Student: The target is an HPr family phosphocarrier protein from Paenibacillus: METEVIIHNPLGIHSRPAGAVMKMAALFPCDVRLIKADKEANGKSIVSILALEMNYGDKVVLKTSGEREEEALRQIGAVLSAVFE

The starting design is a 74-residue minibinder: GELSEEEFEKMLDFFRELLKHFKNNDLENKEEFYEAVKRKMKRAGLPESPFFEEHIEELYEILEERRKEKEKKR

Folding the sequences together gives this model.
């Protein structure tokens, strides 16, 4: 499954929100991928998430595949779109 | 024990600084990358550990992949 998420954090997905995304993804057995333009990140890898450099206003595709993929899509999507600070 | 929240955030900040540094500077080889990282770790007061080394290896792979995409002419 996949959905498009807009990054609403004014400072983007920096250390704290990146950690939250990774931790939420780790709760699910499915594959989690984040796509920005032509770059792809493993949602369960903190370094991969940071390297994607998600900024305020970016359009990011969240893709979940596997067991509990629908619940993962909702929960991880909410963390990605949340404002932390 | 496990990393505290503060230690985890400090490690993430360090990784972000490495990403910025190597975005502006070319990688020549793996050995030079690790030497530069070790110097920066000492300067930041971060200890070496197997957990940290695992994450830094993944970072190198990401940076090397980006370097290859830039160097189409080779």
């Amino acid at each position: 499954m996949e959905t498009e998420v807009i990054i609403h954090n004014p400072l983007g997905i920096h250390s704290r929100p990146a950690g939250a995304v990774m931790k939420m993804a780790a709760l699910f057995p499915c594959d989690v991928r984040l796509i920005k333009a032509d770059k792809e990140a493993n949602g369960k890898s903190i370094v991969s998430i940071l390297a994607l450099e998600m900024n305020y206003g970016d359009k990011v595709v969240l893709k979940t595949s596997g067991e509990r993929e629908e619940e993962a899509l909702r929960q991880i999507g909410a963390v990605l779109s949340a404002v932390f600070e | 024990g496990e990393l505290s929240e503060e230690e985890f955030e400090k490690m993430l900040d360090f990784f972000r600084e490495l990403l910025k540094h190597f975005k502006n500077n070319d990688l020549e080889n793996k050995e030079e990358f690790y030497e530069a990282v070790k110097r920066k770790m000492k300067r930041a007061g971060l200890p070496e550990s197997p957990f940290f080394e695992e994450h830094i290896e993944e970072l190198y792979e990401i940076l090397e992949e980006r370097r290859k995409e830039k160097e189409k002419k080779r």

Where do they meet?

Tutor: Every structure and binding outcome here comes from prediction, and nothing is measured. The site centers on a hydrophobic patch, target I46, V47, L50 and A51, beside a helix carrying S15, R16, G19, M22 and K23. The binder covers the patch with L12, F15 and L19 from helix 1, and H55, L59 and I62 from helix 3. Around the rim, binder D13 and E58 hydrogen-bond to target S15 and S45 respectively, and binder K23 forms a salt bridge with target E53.

Student: What does the first trial, L12->I/R16->K, do?

Tutor: It ranks about level with the start, which remains the current lead. Isoleucine keeps leucine's contacts with target S15 and I46 and adds L50. Lysine only grazes target H14 and L50, where the longer arginine rests, so a gain and a loss may cancel.

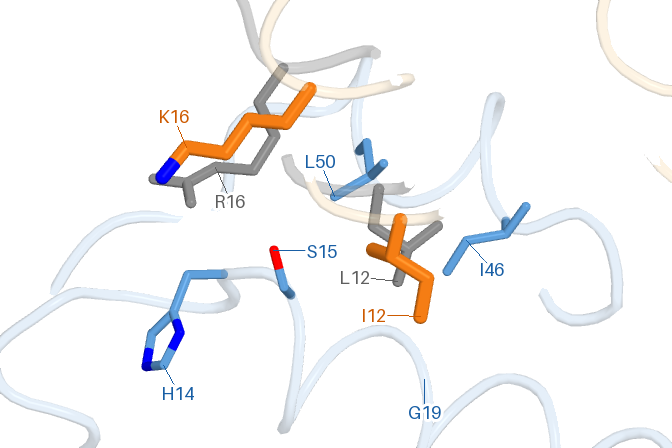
L12->I/R16->K near target H14, S15, I46 and L50, with old side chains gray, new ones orange and target residues blue. Here and below, any dashes link polar atoms that lie close in one sampled model; the text goes by what most predictions agree on, which may be fewer bonds.

Student: And F8->Y/L12->Y/R16->Y/E58->Q?

Tutor: The predicted effect is neutral, so nothing carries forward. Position 8 loses target M22, but the tyrosines at 12 and 16 retain the old contacts, suggesting room for rings there. Glutamine at 58 still hydrogen-bonds to target S45, an interaction that needs no charge.

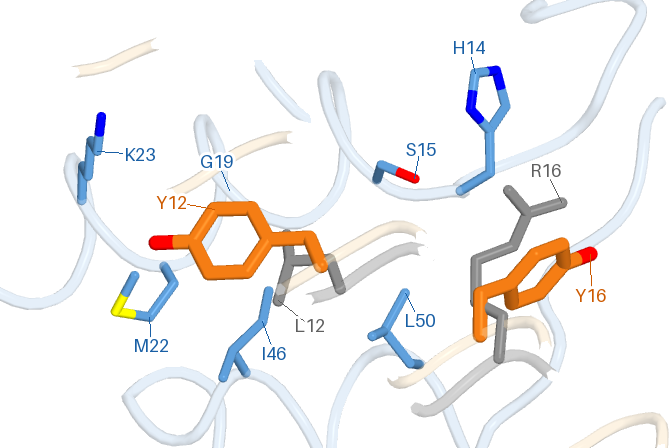
L12->Y/R16->Y beside target H14, S15, G19, I46 and L50.

Student: What about E9->Y/F15->W/L19->F/E58->L?

Tutor: It ranks far lower. The binder cannot be placed reliably, so its new contacts are unknown. Larger side chains at 15 and 19 might crowd target V47, L50 and A51, and leucine at 58 cannot supply the hydrogen bond to target S45.

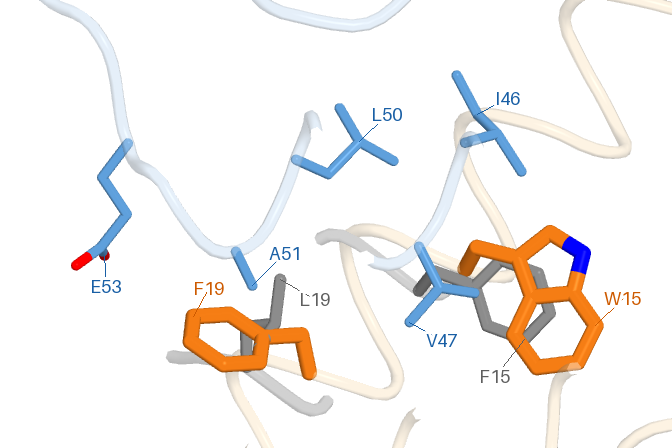
F15->W/L19->F with target I46, V47, L50 and A51.

Student: How does L12->I/N24->K/L63->N/R66->L fare?

Tutor: The calculation disfavors it, and gives no dependable pose. In the current lead, binder N24 and L63 make no lasting target contact, whereas R66, on helix 3, hydrogen-bonds to the backbone of target A51. A leucine side chain cannot, which is one possible cause.

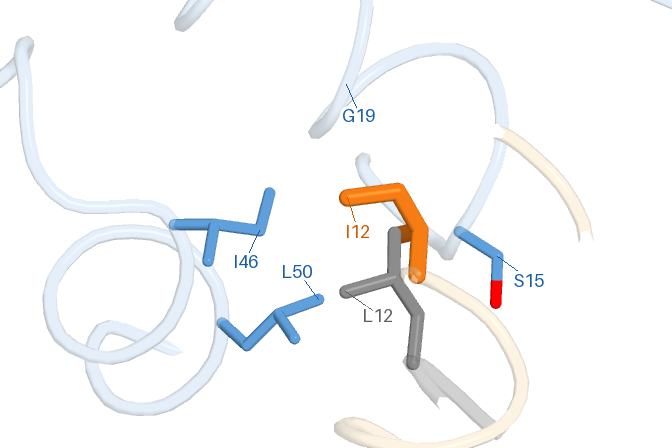
L12->I among target S15, G19, I46 and L50.

Student: And E9->K/R66->F?

Tutor: That scores below the current lead, again with an uncertain placement. Phenylalanine cannot donate that hydrogen bond either, and lysine at 9 would put positive charge near target R16. Either could contribute.

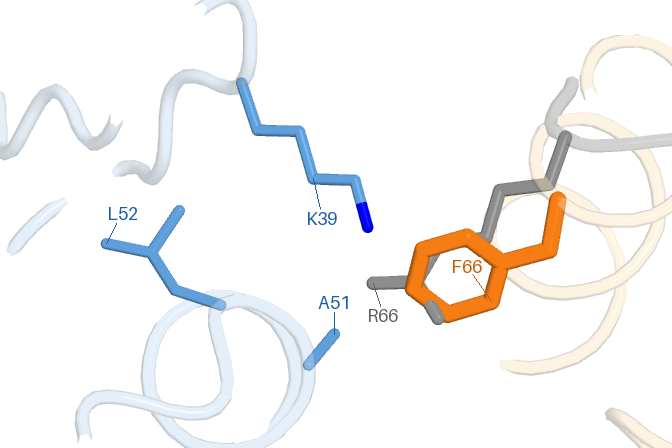
R66->F near target K39, A51 and L52.

Student: What happens with E9->L/L12->V/E54->K/K73->R?

Tutor: Predicted affinity rises, and this becomes the current lead. Glutamate at 9 hardly reaches target R16, whereas leucine lies against it, plausibly because arginine offers a hydrocarbon stem as well as a charge. Valine at 12 keeps target S15 and I46 and adds L50. Binder F15 and H55 also gain target I46. Positions 54 and 73 stay off the interface, so the helix 1 edits are the likelier contributors, though neither is isolated.

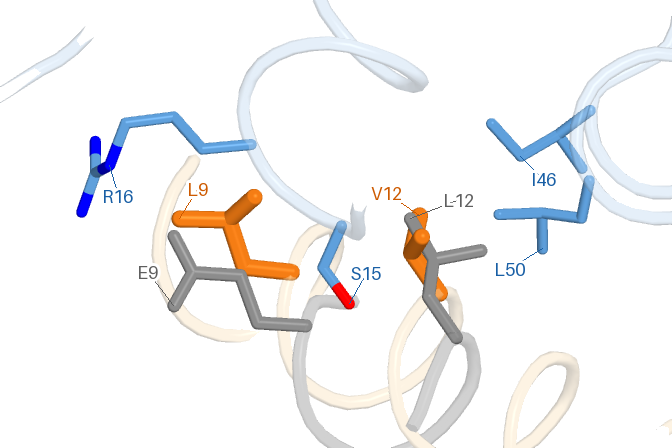
E9->L/L12->V beside target S15, R16, I46 and L50.

Student: From there, what does F8->M/L59->F/I62->Q/R66->W do?

Tutor: The predicted effect is negative. Phenylalanine at 59 meets target V47 more fully, but methionine at 8 loses target M22, and polar glutamine at 62 loses target V47 and S48. Tryptophan at 66 only brushes target A51, without the hydrogen bond.

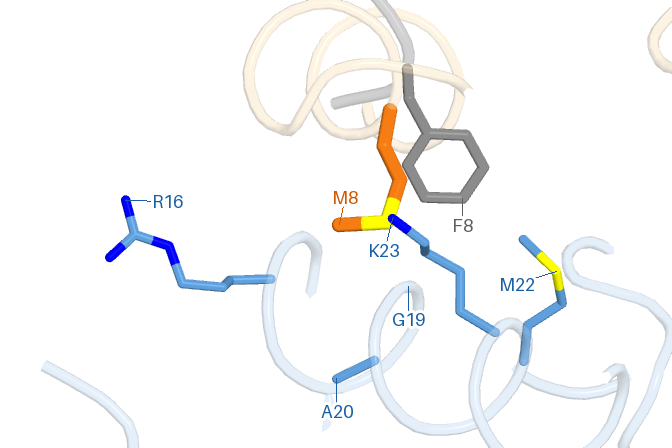
F8->M with target G19, M22 and K23.

Student: And V12->F/R66->E?

Tutor: It ranks lower, with no trustworthy pose to inspect. Binder R66 sits near the similarly charged target K39, so reversing its charge looks attractive, but glutamate cannot donate to the backbone of target A51. Bulk at 12 is a doubtful explanation, given the earlier tolerance of tyrosine.

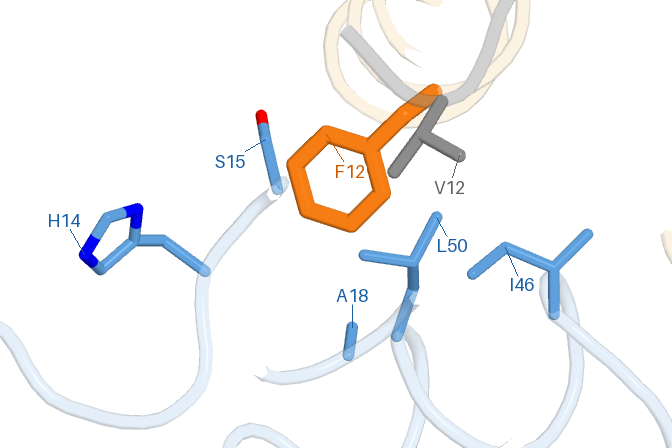
V12->F among target H14, S15, I46 and L50.

Student: How about E5->A/F8->Y?

Tutor: Predicted affinity falls. In the current lead, binder E5 on helix 1 forms salt bridges with target R16 and K23, which alanine gives up. Tyrosine at 8 keeps phenylalanine's contacts with target G19, M22 and K23, so the lost charge is the more apparent explanation.

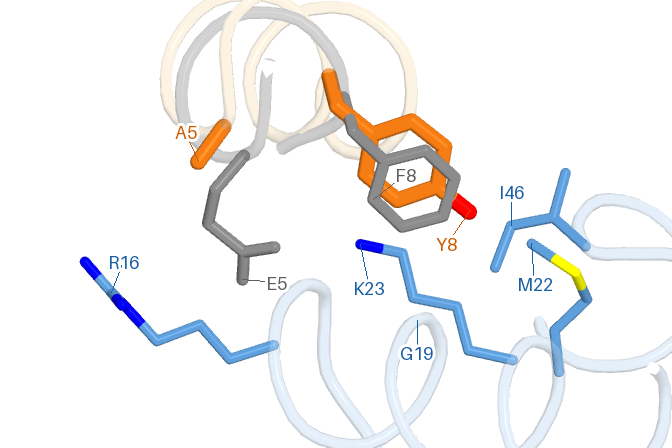
E5->A/F8->Y near target R16, G19, M22 and K23.

Student: What comes of F8->D/L9->Q/D13->T/R66->T?

Tutor: It is disfavored by the calculation. Aspartate at 8 gains a salt bridge with target K23 but leaves G19 and M22, while glutamine at 9 still touches target R16. The threonines lose the hydrogen bonds to target S15 and A51. The new charge pair apparently cannot make up for these losses.

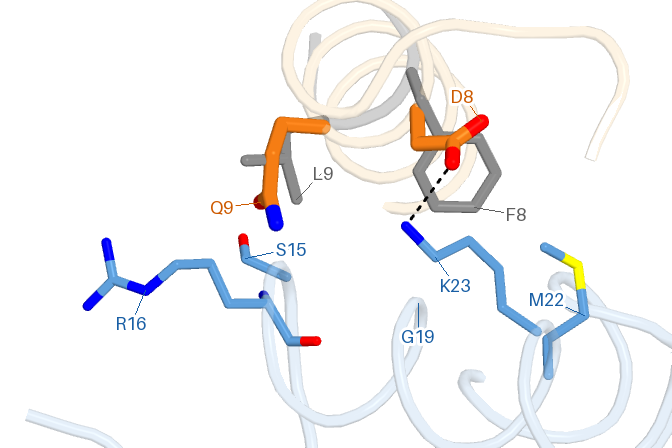
F8->D/L9->Q beside target R16, G19, M22 and K23.

Student: And L9->E/V12->G/D13->L/R16->S?

Tutor: This scores below the current lead. Position 9 loosens from target R16, glycine leaves little against target I46 and L50, and serine hardly reaches the target. Positions 13 and 16 both lose hydrogen bonds to target S15, so helix 1 gives up packing and polar contacts together.

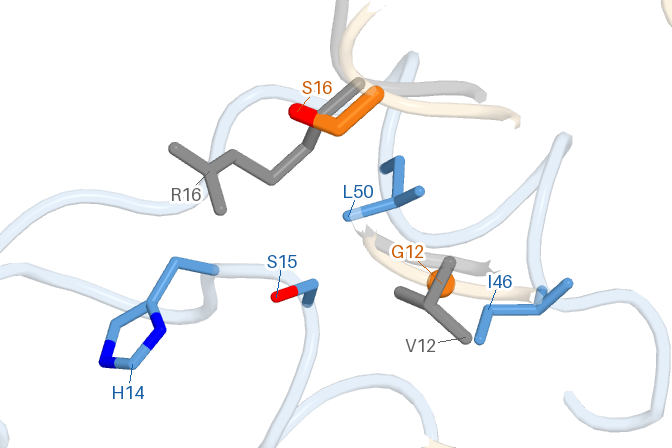
V12->G/R16->S with target H14, S15, I46 and L50.

Student: What does R16->N/L19->F change?

Tutor: The ranking is essentially unchanged, and the current lead stays. Asparagine keeps target L50 but loses H14 and S15. Phenylalanine keeps target A51 and trades L50 for E53. The contacts do not clearly explain why the losses cost so little.

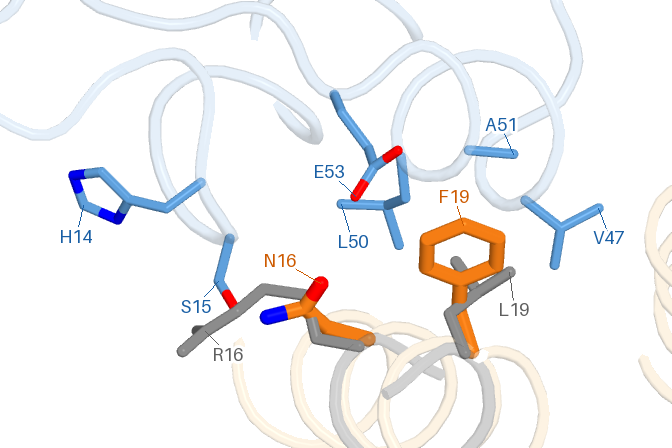
R16->N/L19->F near target H14, S15, L50, A51 and E53.

Student: And E2->P/V12->I/I62->H/R66->L?

Tutor: The design ranks lower. Position 2 is off the interface, and isoleucine at 12 touches the same residues as valine. That points toward helix 3, where histidine loses target V47 and S48 and leucine loses the bond to target A51.

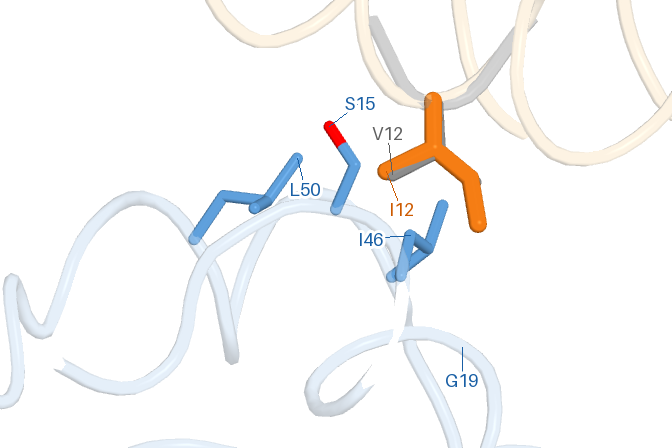
V12->I beside target S15, G19, I46 and L50.

Student: How does D26->P/E35->R/E58->D/I62->L compare?

Tutor: It scores about the same and is not kept. Positions 26 and 35 lie outside the interface, and the shorter aspartate at 58 preserves the hydrogen bond to target S45. Leucine at 62 retains only target A51, just as glutamine and histidine do, so those lost contacts alone may not explain the earlier declines.

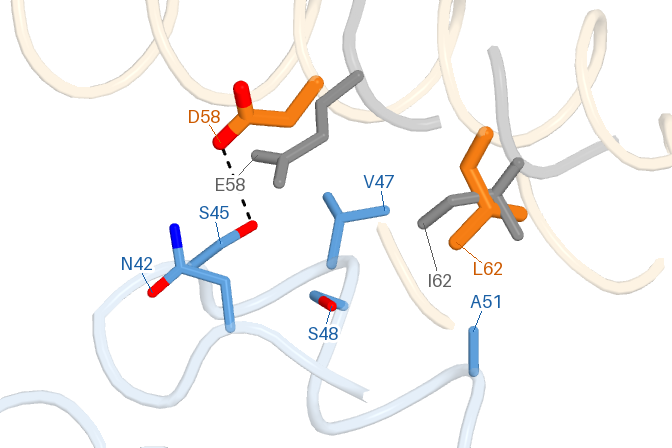
E58->D/I62->L with target S45, V47, S48 and A51.

Student: What about D26->P/L59->I?

Tutor: The calculation favors it, making it the current lead. Leucine at 59 only skims target V47 in the preceding lead, while isoleucine, branched nearer the backbone, sits against it. Proline at 26 makes no target contact but may stiffen its loop. Their contributions cannot be separated.

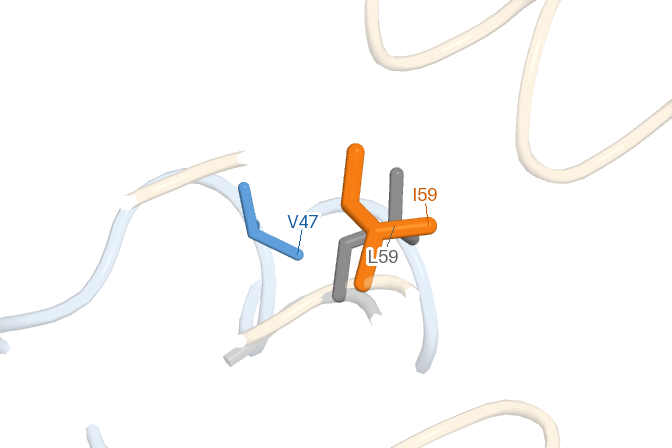
L59->I next to target V47.

Student: And L46->I/P47->K/H55->S/I59->L?

Tutor: It scores above the current lead and replaces it. Binder positions 46 and 47 are in a loop, off the interface. Serine at 55 touches target V47 less than histidine does, while binder F51 gains target M22 and I46. The smaller side chain or altered loop may let that ring settle in. The restored leucine at 59 now contacts target V47, so isoleucine is not required.

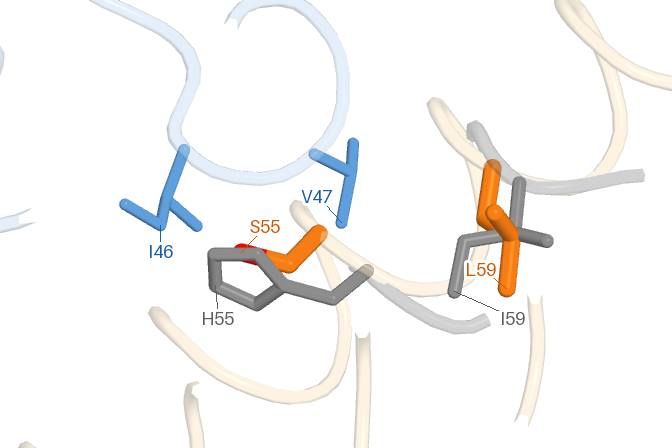
H55->S/I59->L near target I46 and V47.

Student: What does R16->K/S55->H/E58->Y/L59->V do?

Tutor: Predicted affinity falls sharply. Lysine loses target H14 and the hydrogen bond to S15, and tyrosine touches target S45 without bonding to it. Valine still meets target V47. Histidine returns to target I46 and V47 as binder F51 loses its contacts, consistent with competition for space. With lysine at 16 tolerated earlier, the drop may reflect several losses together.

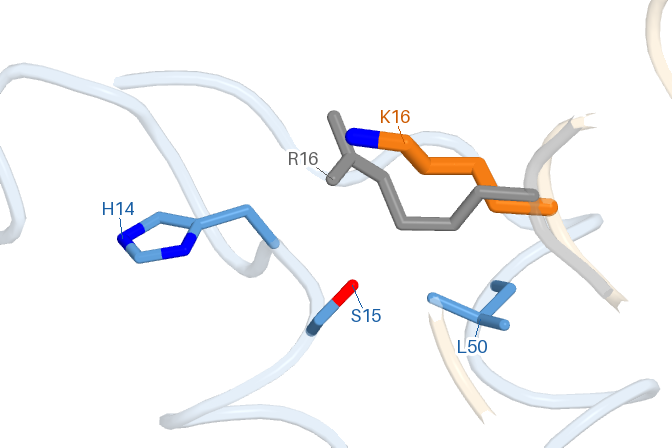
R16->K beside target H14, S15 and L50.

Student: Which design is best overall?

Tutor: The current lead, which carries E9->L/L12->V/D26->P/L46->I/P47->K/E54->K/H55->S/K73->R. It ranks far higher than the start, with moderate confidence in its predicted interface. Its sequence is: GELSEEEFLKMVDFFRELLKHFKNNPLENKEEFYEAVKRKMKRAGIKESPFFEKSIEELYEILEERRKEKEKRR

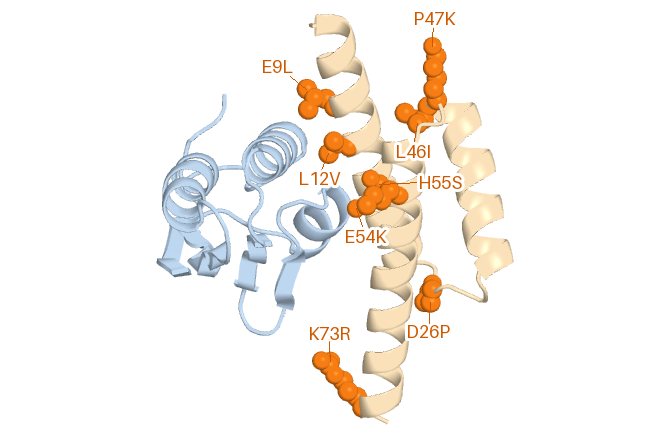
The final complex, with the target pale blue, the binder pale orange and side chains that differ from the start as orange spheres.

Student: So what does this target want from a binder?

Tutor: The predictions favor hydrophobic cover for target I46, V47, L50 and A51, supplied by binder V12, F15, L19, L59 and I62. Binder F8 and F51 extend it to target M22, binder L9 lies along target R16, and a small residue at 55 may leave F51 room.

At the rim, they favor hydrogen bonds from binder D13 to target S15, from binder R66 to the backbone of target A51, and between position 58 and target S45, where glutamate, aspartate or glutamine serves. Binder R16 also bonds to target S15 but seems more replaceable. Binder E5 and K23 offer complementary charges.

They argue against stripping side chains from the contact face of helix 1, putting leucine or tyrosine at 58, or replacing R66, since every design lacking it ranks lower. These edits always come with others, so each preference remains an inference.